Edits to a nanobody modelled against an Ilumatobacter trypsin-like peptidase

The target was a trypsin-like peptidase domain-containing protein from Ilumatobacter, and the sequence used may represent only one domain of it. Its site comprised a loop bearing isoleucines and a tyrosine, a strand and adjoining loop rich in polar residues, a nearby histidine and the C-terminal tail. The binder was a nanobody (VHH) of 113 residues. All structures and outcomes here came from computational prediction, and none was measured in a laboratory.

Target sequence: MPFEVQRRACGLALALLVVGCAANDAADPASSMLDTQAAVAAAIDVRADGCGPLIGFGTGTVIDGGDIVTAAHVVAGSTAVEVIDRNGARAAAEVVLFDPALDFAVLRPASAVGTPLTIRPLEARQNEVGVLVRIRERDGAMEVEQIDVRVVREANISTTDIYIEREVVRDGFEIESSVDTGDSGAMVVLPGGGAGIVWARSNRVNGRAWAIDLPNGIIDGTALTAEIAPVDVGQCISR

Starting nanobody: QVQLVESGGGLVQPGRSLRLSCAASGYTIKDDPMAWYRQAPGKQRELVASIRPDGKTNYADSVKGRFTISRDNGKNTVYLQMNSLKPEDTAVYYCNVALEDYWGQGTQVTVSS

Predicted structure:
């Protein structure tokens, strides 16, 4: 079996009507619209240097306050990080949160890039539809593409940290989407806002990938303060 | 389509050796950490060995000194050399591209008298 996956307890209603984990009454109707233009405006090309001759790359998303969320493995071991928005505005960035167990990182850009995306308070639910944004600077131009997403299921995902040193469990969800190289760290945007970031593709079923739920401190804004300082980003892991 | 194909499993007596291979197609593994896992009947899957692109390796305590993971990037292949096999090594062995959910179908190793 690929990653060991357990359904989250929201559907322990094994004895009765199993509705899956669909919470039918959770979202404010006004906040439940899918805003693909906001998703595009928040998307960030993340470039990490310092782990060999090639620049590593991934995708990030500007959140309220101006910080950028991405996958930790995109920036692990880097000595310099640059971020570029859809209009080609670019800035150096410092890593201010680095979690190799969750494969989650936060970047603080030296100057404003992108437009912050609302982060929704609700977890992703089975069968919700949304987008992720593929963004890359190529030959001096920004390439931006919206990729359709469907939430397949919520899951507790047994995997390892990014160094393959410890087994860990990540709370998250499986998506149906055509995720590709460089989409690591991309935000899954659902009705109401950002819901999680993509960290892995799957060959179990064509067109499947995994996202983590955003940490609670990111959702409520308590993990990121003006006083937070750059952190150690560990060793290089690839590239 | 990303495929990993494990081979080299079989039935062997305790104390003997096997070498597993994992050939990748549809994906170039040279820049990725790679891992071997195993799963015995009725047990949870466990990490056996891993190798990073820089060559750093890691092993489960139960196999240290007996198993060796290696890679041949020119052949897009990862190996697991298993020496001094014990009955408790009996399992299906899976190859994995770490950081992805890319897995092979597995190869059976049975260590029995």
């Amino acid at each position: 079996m690929p990653f060991e996956v357990q359904r989250r307890a929201c559907g322990l209603a094994l004895a009765l009507l199993v509705v899956g984990c669909a919470a039918n009454d959770a979202a404010d109707p006004a906040s439940s619209m899918l805003d693909t233009q906001a998703a595009v405006a928040a998307a960030i090309d993340v470039r990490a240097d310092g782990c060999g001759p090639l620049i590593g790359f991934g995708t990030g998303t500007v959140i309220d306050g101006g910080d950028i969320v991405t996958a930790a493995h995109v920036v692990a071991g880097s000595t310099a990080v640059e971020v570029i928005d859809r209009n080609g505005a670019r800035a150096a960035a410092e890593v201010v949160l680095f979690d190799p167990a969750l494969d989650f990182a936060v970047l603080r850009p030296a100057s404003a890039v992108g437009t912050p995306l609302t982060i929704r308070p609700l977890e992703a639910r089975q069968n919700e539809v949304g987008v992720l944004v593929r963004i890359r600077e190529r030959d001096g131009a920004m390439e931006v593409e919206q990729i359709d997403v469907r939430v397949v299921r919520e899951a507790n995902i047994s995997t390892t940290d990014i160094y393959i040193e410890r087994e860990v469990v990540r709370d998250g969800f499986e998506i149906e989407s055509s995720v590709d190289t460089g989409d690591s760290g991309a935000m899954v945007v659902l009705p109401g806002g950002g819901a999680g970031i993509v960290w892995a593709r799957s060959n179990r079923v064509n067109g499947r990938a995994w996202a983590i739920d955003l940490p609670n401190g990111i959702i409520d804004g308590t993990a990121l303060t003006a006083e937070i300082a750059p952190v150690d980003v560990g060793q290089c892991i690839s590239r | 389509q990303v495929q990993l194909v494990e081979s080299g499993g079989g039935l062997v007596q305790p104390g003997r050796s096997l070498r597993l291979s994992c050939a990748a197609s549809g994906y170039t593994i040279k820049d990725d950490p790679m891992a071997w896992y195993r799963q015995a009947p009725g047990k949870q899957r466990e990490l056996v060995a891993s190798i990073r692109p820089d060559g750093k390796t890691n092993y489960a305590d139960s196999v240290k000194g007996r198993f060796t993971i290696s890679r041949d990037n020119g052949k897009n292949t990862v190996y697991l050399q298993m020496n001094s096999l014990k009955p408790e090594d009996t399992a299906v062995y899976y190859c994995n591209v770490a950081l992805e959910d890319y897995w092979g179908q597995g190869t059976q190793v049975t260590v029995s008298s």

Residues are numbered sequentially along each chain, without an antibody numbering scheme. In the starting model, the binder's P33, L47, S50 and A98 gathered around the target's I164, while CDR3 residues 100 to 102 ran alongside target residues R201 to N203. Each trial was made on the best design up to that point, called the baseline, and compared with it. Edits always refer to the binder.

Trial 1 made Y102→F in CDR3, and predicted binding was improved. The tyrosine had packed against the target's R201, S202 and N203 and formed a hydrogen bond to R201. Phenylalanine, which lacks the hydroxyl, kept the packing without that bond, and the binder's neighbouring D101 gained a salt bridge to target R204. The ring therefore seemed to be the useful part of this side chain. The edit entered the baseline.

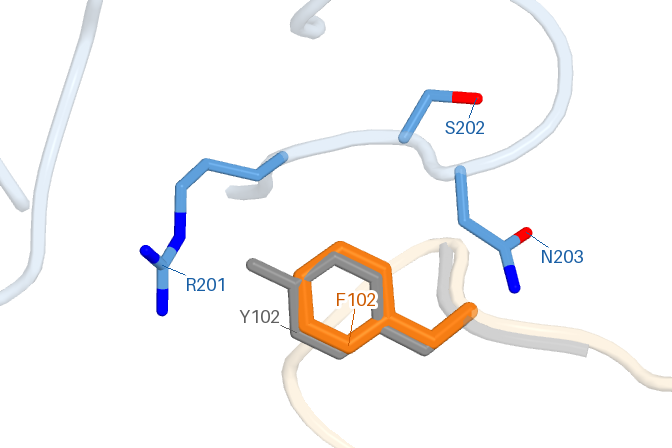
Y102→F beside target R201, S202 and N203, with the old side chain in gray, the new one in orange and target residues in blue. Only one of the repeated predictions is pictured each time, with dashes for its possible hydrogen bonds; a bond that most other predictions lack is treated as absent in the text.

Trial 2, L99→M in CDR3, ranked far worse. Leucine had rested against the target's H73, I162 and I237, whereas methionine reached only H73 and I162. The binder's D31 also lost a backbone hydrogen bond to target S238, although its R52 gained a bond to the backbone of C236. A flexible, unbranched chain probably filled this largely nonpolar spot less well than leucine, which was retained.

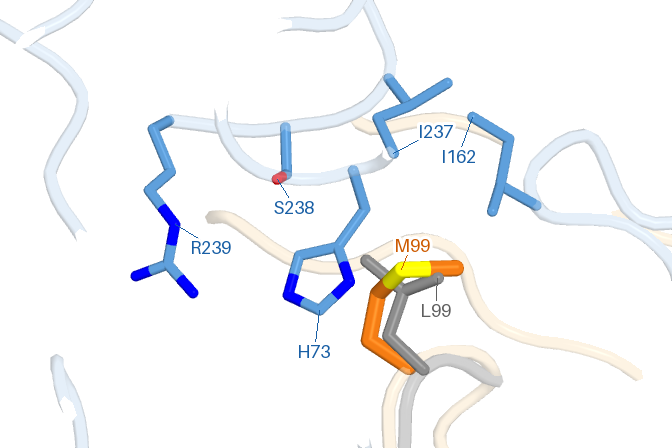
L99→M with target H73, I162, I237, S238 and R239.

Trial 3 introduced R52→F in CDR2 and ranked better. In the baseline, arginine formed a hydrogen bond to the target's Q235. Phenylalanine instead lay against Y163, I164 and I237, suggesting that covering this hydrophobic surface was worth more than the polar contact. In CDR1, the binder's D31 came to rest on target R239 and gave up its backbone bond to S238. F52 was carried forward with F102.

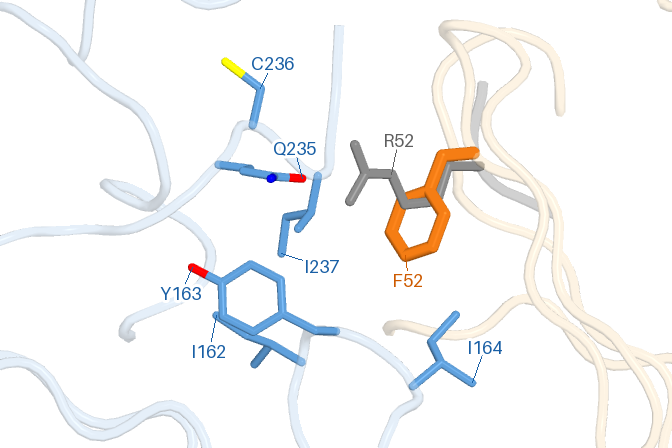
R52→F among target I162, Y163, I164, Q235, C236 and I237.

Trial 4 combined S50→K/K56→R in CDR2, a pair expected to hurt binding greatly. Serine had sat against the target's I164, and lysine 56 had been hydrogen-bonded to Q235, but the variant could not be placed on the target with confidence. A long, charged side chain may have been hard to accommodate next to I164, though the effects of the two edits could not be separated. Neither was kept.

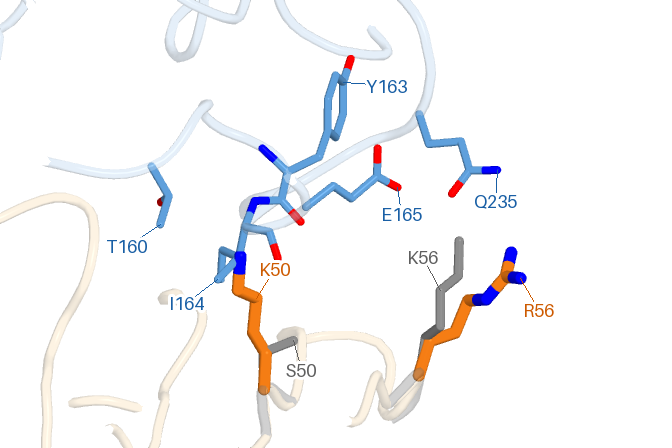
S50→K/K56→R laid onto the baseline pose, with target T160, Y163, I164, E165 and Q235.

In trial 5, F102→Y, predicted binding was reduced. Tyrosine recovered its hydrogen bond to the target's R201 and packed on the same residues as phenylalanine. Elsewhere, the binder's R45 lost a bond to the backbone of target S158, and its P53 lost contact with R239. The result agreed with trial 1 in suggesting that the hydroxyl cost more than its bond returned, and F102 stayed.

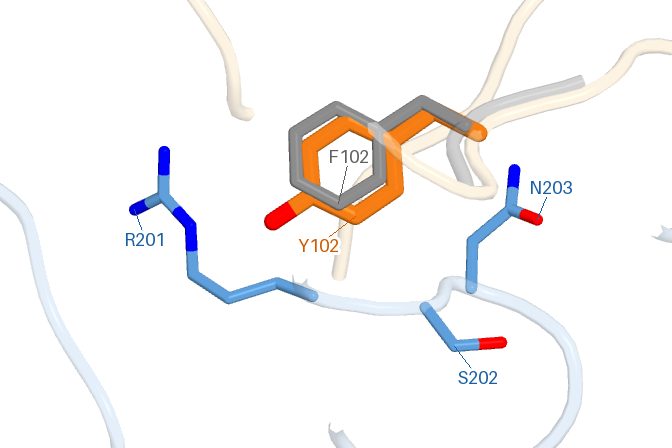
F102→Y next to target R201, S202 and N203.

The edit in trial 6 was E100→Y in CDR3, and it was predicted to be very harmful. Glutamate had engaged the target's R201 through both a salt bridge and a hydrogen bond to its backbone. With tyrosine, no reliable binding pose emerged. The bulky, rigid ring may have been unable to fit beside the target strand while preserving the backbone bond. The baseline did not change.

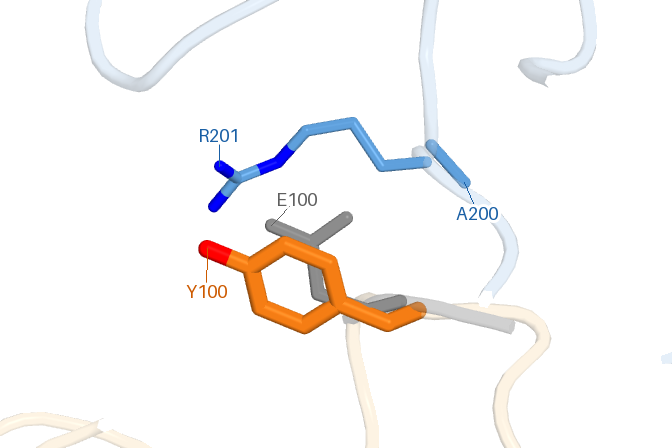
E100→Y superimposed on the baseline pose, near target A200 and R201.

Trial 7 tested L99→Y, which ranked far worse. Tyrosine still touched the target's H73, I162 and I237, and even added a hydrogen bond to the backbone of I162. However, the binder's R45 no longer bonded to the backbone of target S158, and its P53 no longer touched R239. The larger ring may have shifted the nanobody, although the local contacts did not explain so large a drop. The edit was discarded.

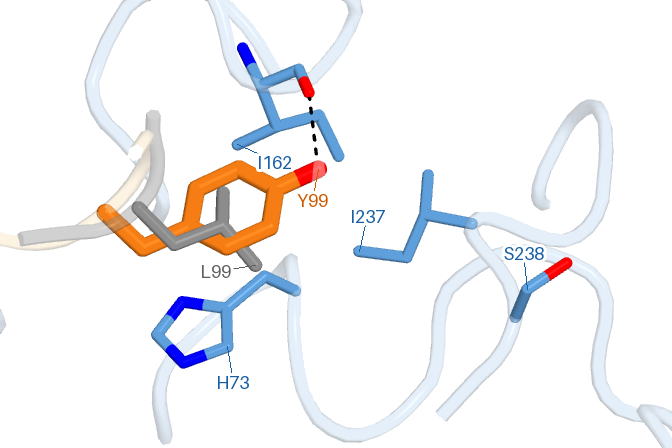
L99→Y with target H73, I162, I237 and S238.

With D31→A/L99→S in trial 8, predicted binding was sharply reduced. The aspartate in CDR1 had lain against the target's R239 and the leucine against H73, I162 and I237, and the variant's position on the target became uncertain. Small, polar serine would plausibly leave the leucine's space unfilled, but shortening residue 31 could also have contributed. Both edits were dropped.

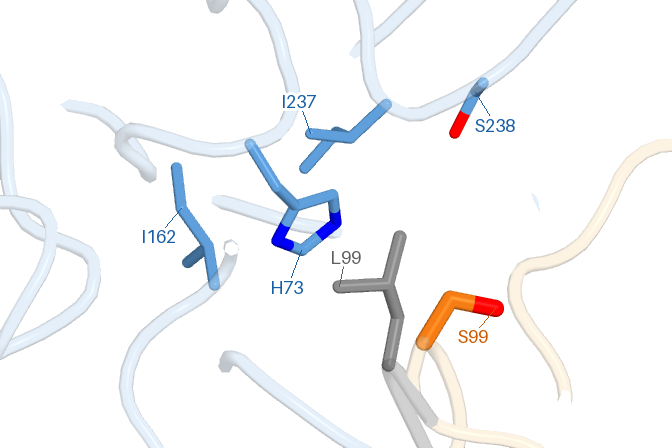
L99→S in the variant laid onto the baseline pose, with target H73, I162, I237 and S238.

Trial 9 made Y27→R in CDR1 and ranked far worse. Tyrosine had only grazed the target's R201, yet the arginine variant had no dependable pose. So light a contact did not account for the outcome. Repulsion between the two arginines was one possibility, and loss of a ring that supported the shape of CDR1 was another. Y27 was retained.

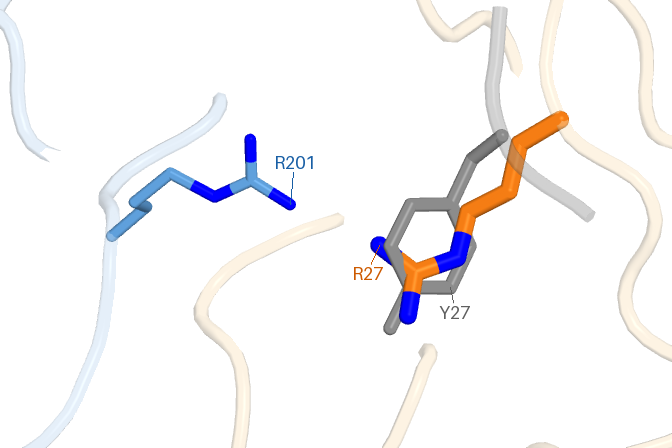
Y27→R near target R201.

Trial 10 applied L99→M to the baseline that now carried F52, and the edit was expected to hurt, though less than in trial 2. This time methionine kept leucine's contacts with the target's H73, I162 and I237, and the binder's P33 gained a contact with I237. Holding on to I237 may have softened the penalty, but the list of contacts did not reveal why a penalty remained. Leucine's compact, branched shape probably fitted better, and it stayed in place.

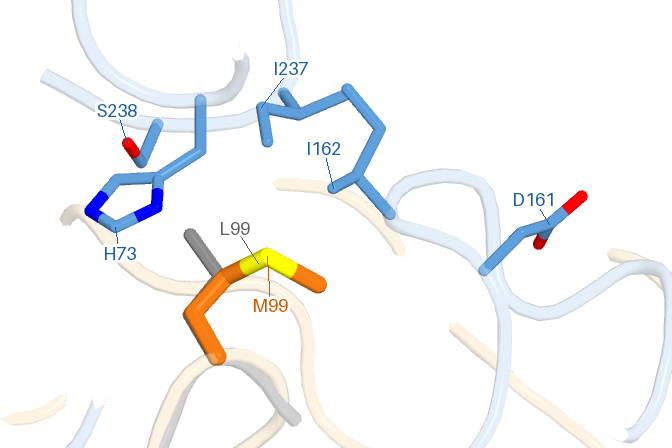
L99→M with target H73, D161, I162, I237 and S238.

Trial 11, D101→F in CDR3, was predicted to be strongly harmful. Aspartate had formed hydrogen bonds to the target's S202 and W210 and to the backbone of F3, as well as a salt bridge to R204, while its own backbone paired with those of R201 and N203. The phenylalanine variant could not be docked convincingly. A large nonpolar ring cannot supply those side-chain bonds and might also have pushed the paired backbones apart. It was not adopted.

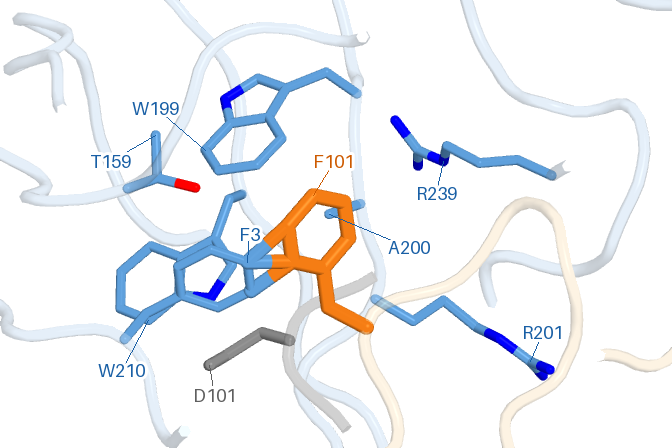
D101→F with target F3, T159, W199, A200, R201, W210 and R239.

Trial 12 placed D101→I at the same position and ranked far worse. The aspartate's network around the target's S202, R204 and W210 again gave way to an uncertain pose. Isoleucine is smaller than phenylalanine but equally nonpolar, so the two results together pointed to a need for aspartate's polar chemistry beyond any limit on size. D101 remained.

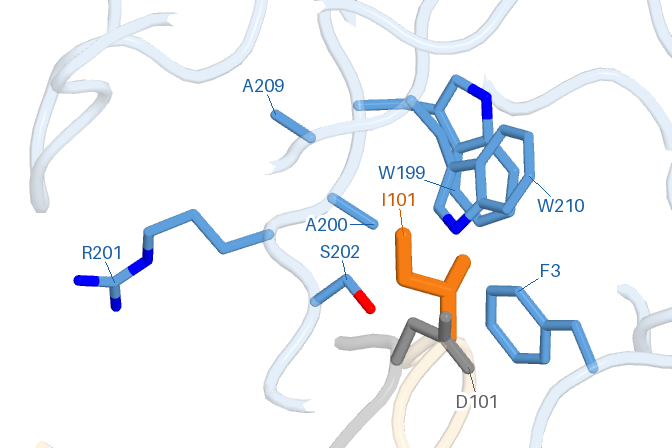
D101→I overlaid on the baseline pose, with target F3, W199, A200, R201, S202, A209 and W210.

Trial 13 paired S50→A/E100→Q, and predicted binding was improved. Alanine packed on the target's I164 as serine had, and glutamine kept the hydrogen bond to the backbone of R201 without the salt bridge. The binder's D31 gained a backbone-to-backbone bond with target R239, while its R45 lost the bond to S158. Alanine may have suited the nonpolar I164 better, but neither edit could be credited alone. The salt bridge appeared dispensable in this setting, which favored shape over charge as the explanation for trial 6. Both edits joined the baseline.

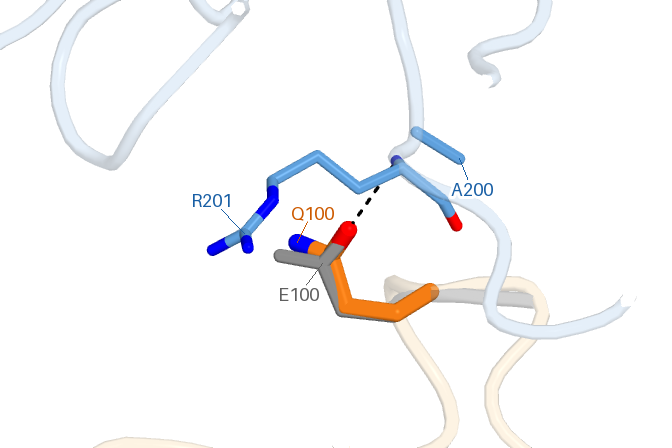
E100→Q beside target A200 and R201.

Trial 14 made D31→P/K56→S, and predicted binding was greatly reduced. D31 had rested on the target's R239 and bonded to its backbone, whereas K56 had only brushed Q235. No trustworthy pose was obtained for the variant. Proline lacks a backbone NH and restricts loop geometry, so it may have disturbed the pairing with R239, although a contribution from S56 could not be excluded. The pair was not carried forward.

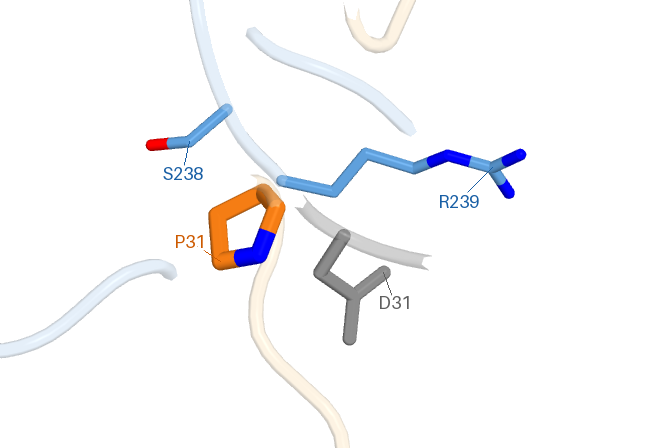
D31→P in the variant laid onto the baseline pose, with target S238 and R239.

The best design overall was that of trial 13, carrying S50→A/R52→F/E100→Q/Y102→F. It ranked far better than the starting nanobody, and its interface was predicted with confidence.

Final nanobody: QVQLVESGGGLVQPGRSLRLSCAASGYTIKDDPMAWYRQAPGKQRELVAAIFPDGKTNYADSVKGRFTISRDNGKNTVYLQMNSLKPEDTAVYYCNVALQDFWGQGTQVTVSS

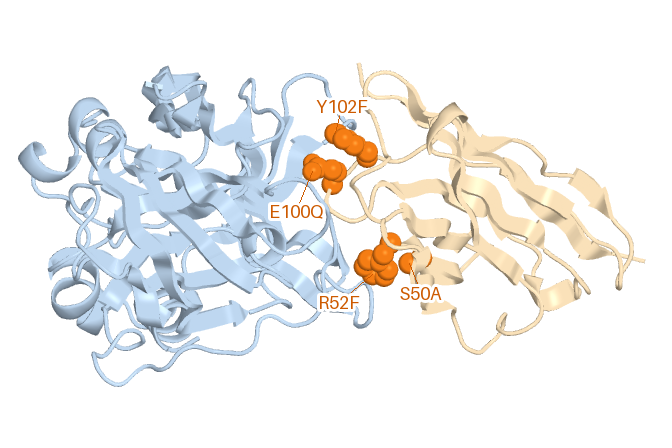
The whole final complex, with the target in pale blue, the binder in pale orange and the side chains that differ from the start as orange spheres.

The predictions favored a binder that combined close hydrophobic packing with a polar attachment to target residues R201 to R204. On the hydrophobic side, they favored an aromatic F52 over the target's Y163, I164 and I237, a small residue at binder position 50 against I164, and leucine at 99 against H73, I162 and I237. On the polar side, they favored aspartate at 101, bonded to the target's S202, R204 and W210. It was flanked by glutamine or glutamate at 100, able to reach the backbone of R201, and by phenylalanine in preference to tyrosine at 102.

The predictions argued against methionine or tyrosine at binder position 99, tyrosine at 100, nonpolar side chains at 101 and arginine at 27. Lysine at 50, arginine or serine at 56, serine at 99 and alanine or proline at 31 were disfavored only as members of pairs, so the case against each was less certain. An added hydrogen bond did not by itself improve a design's ranking, and the fit of the side chain appeared to matter more.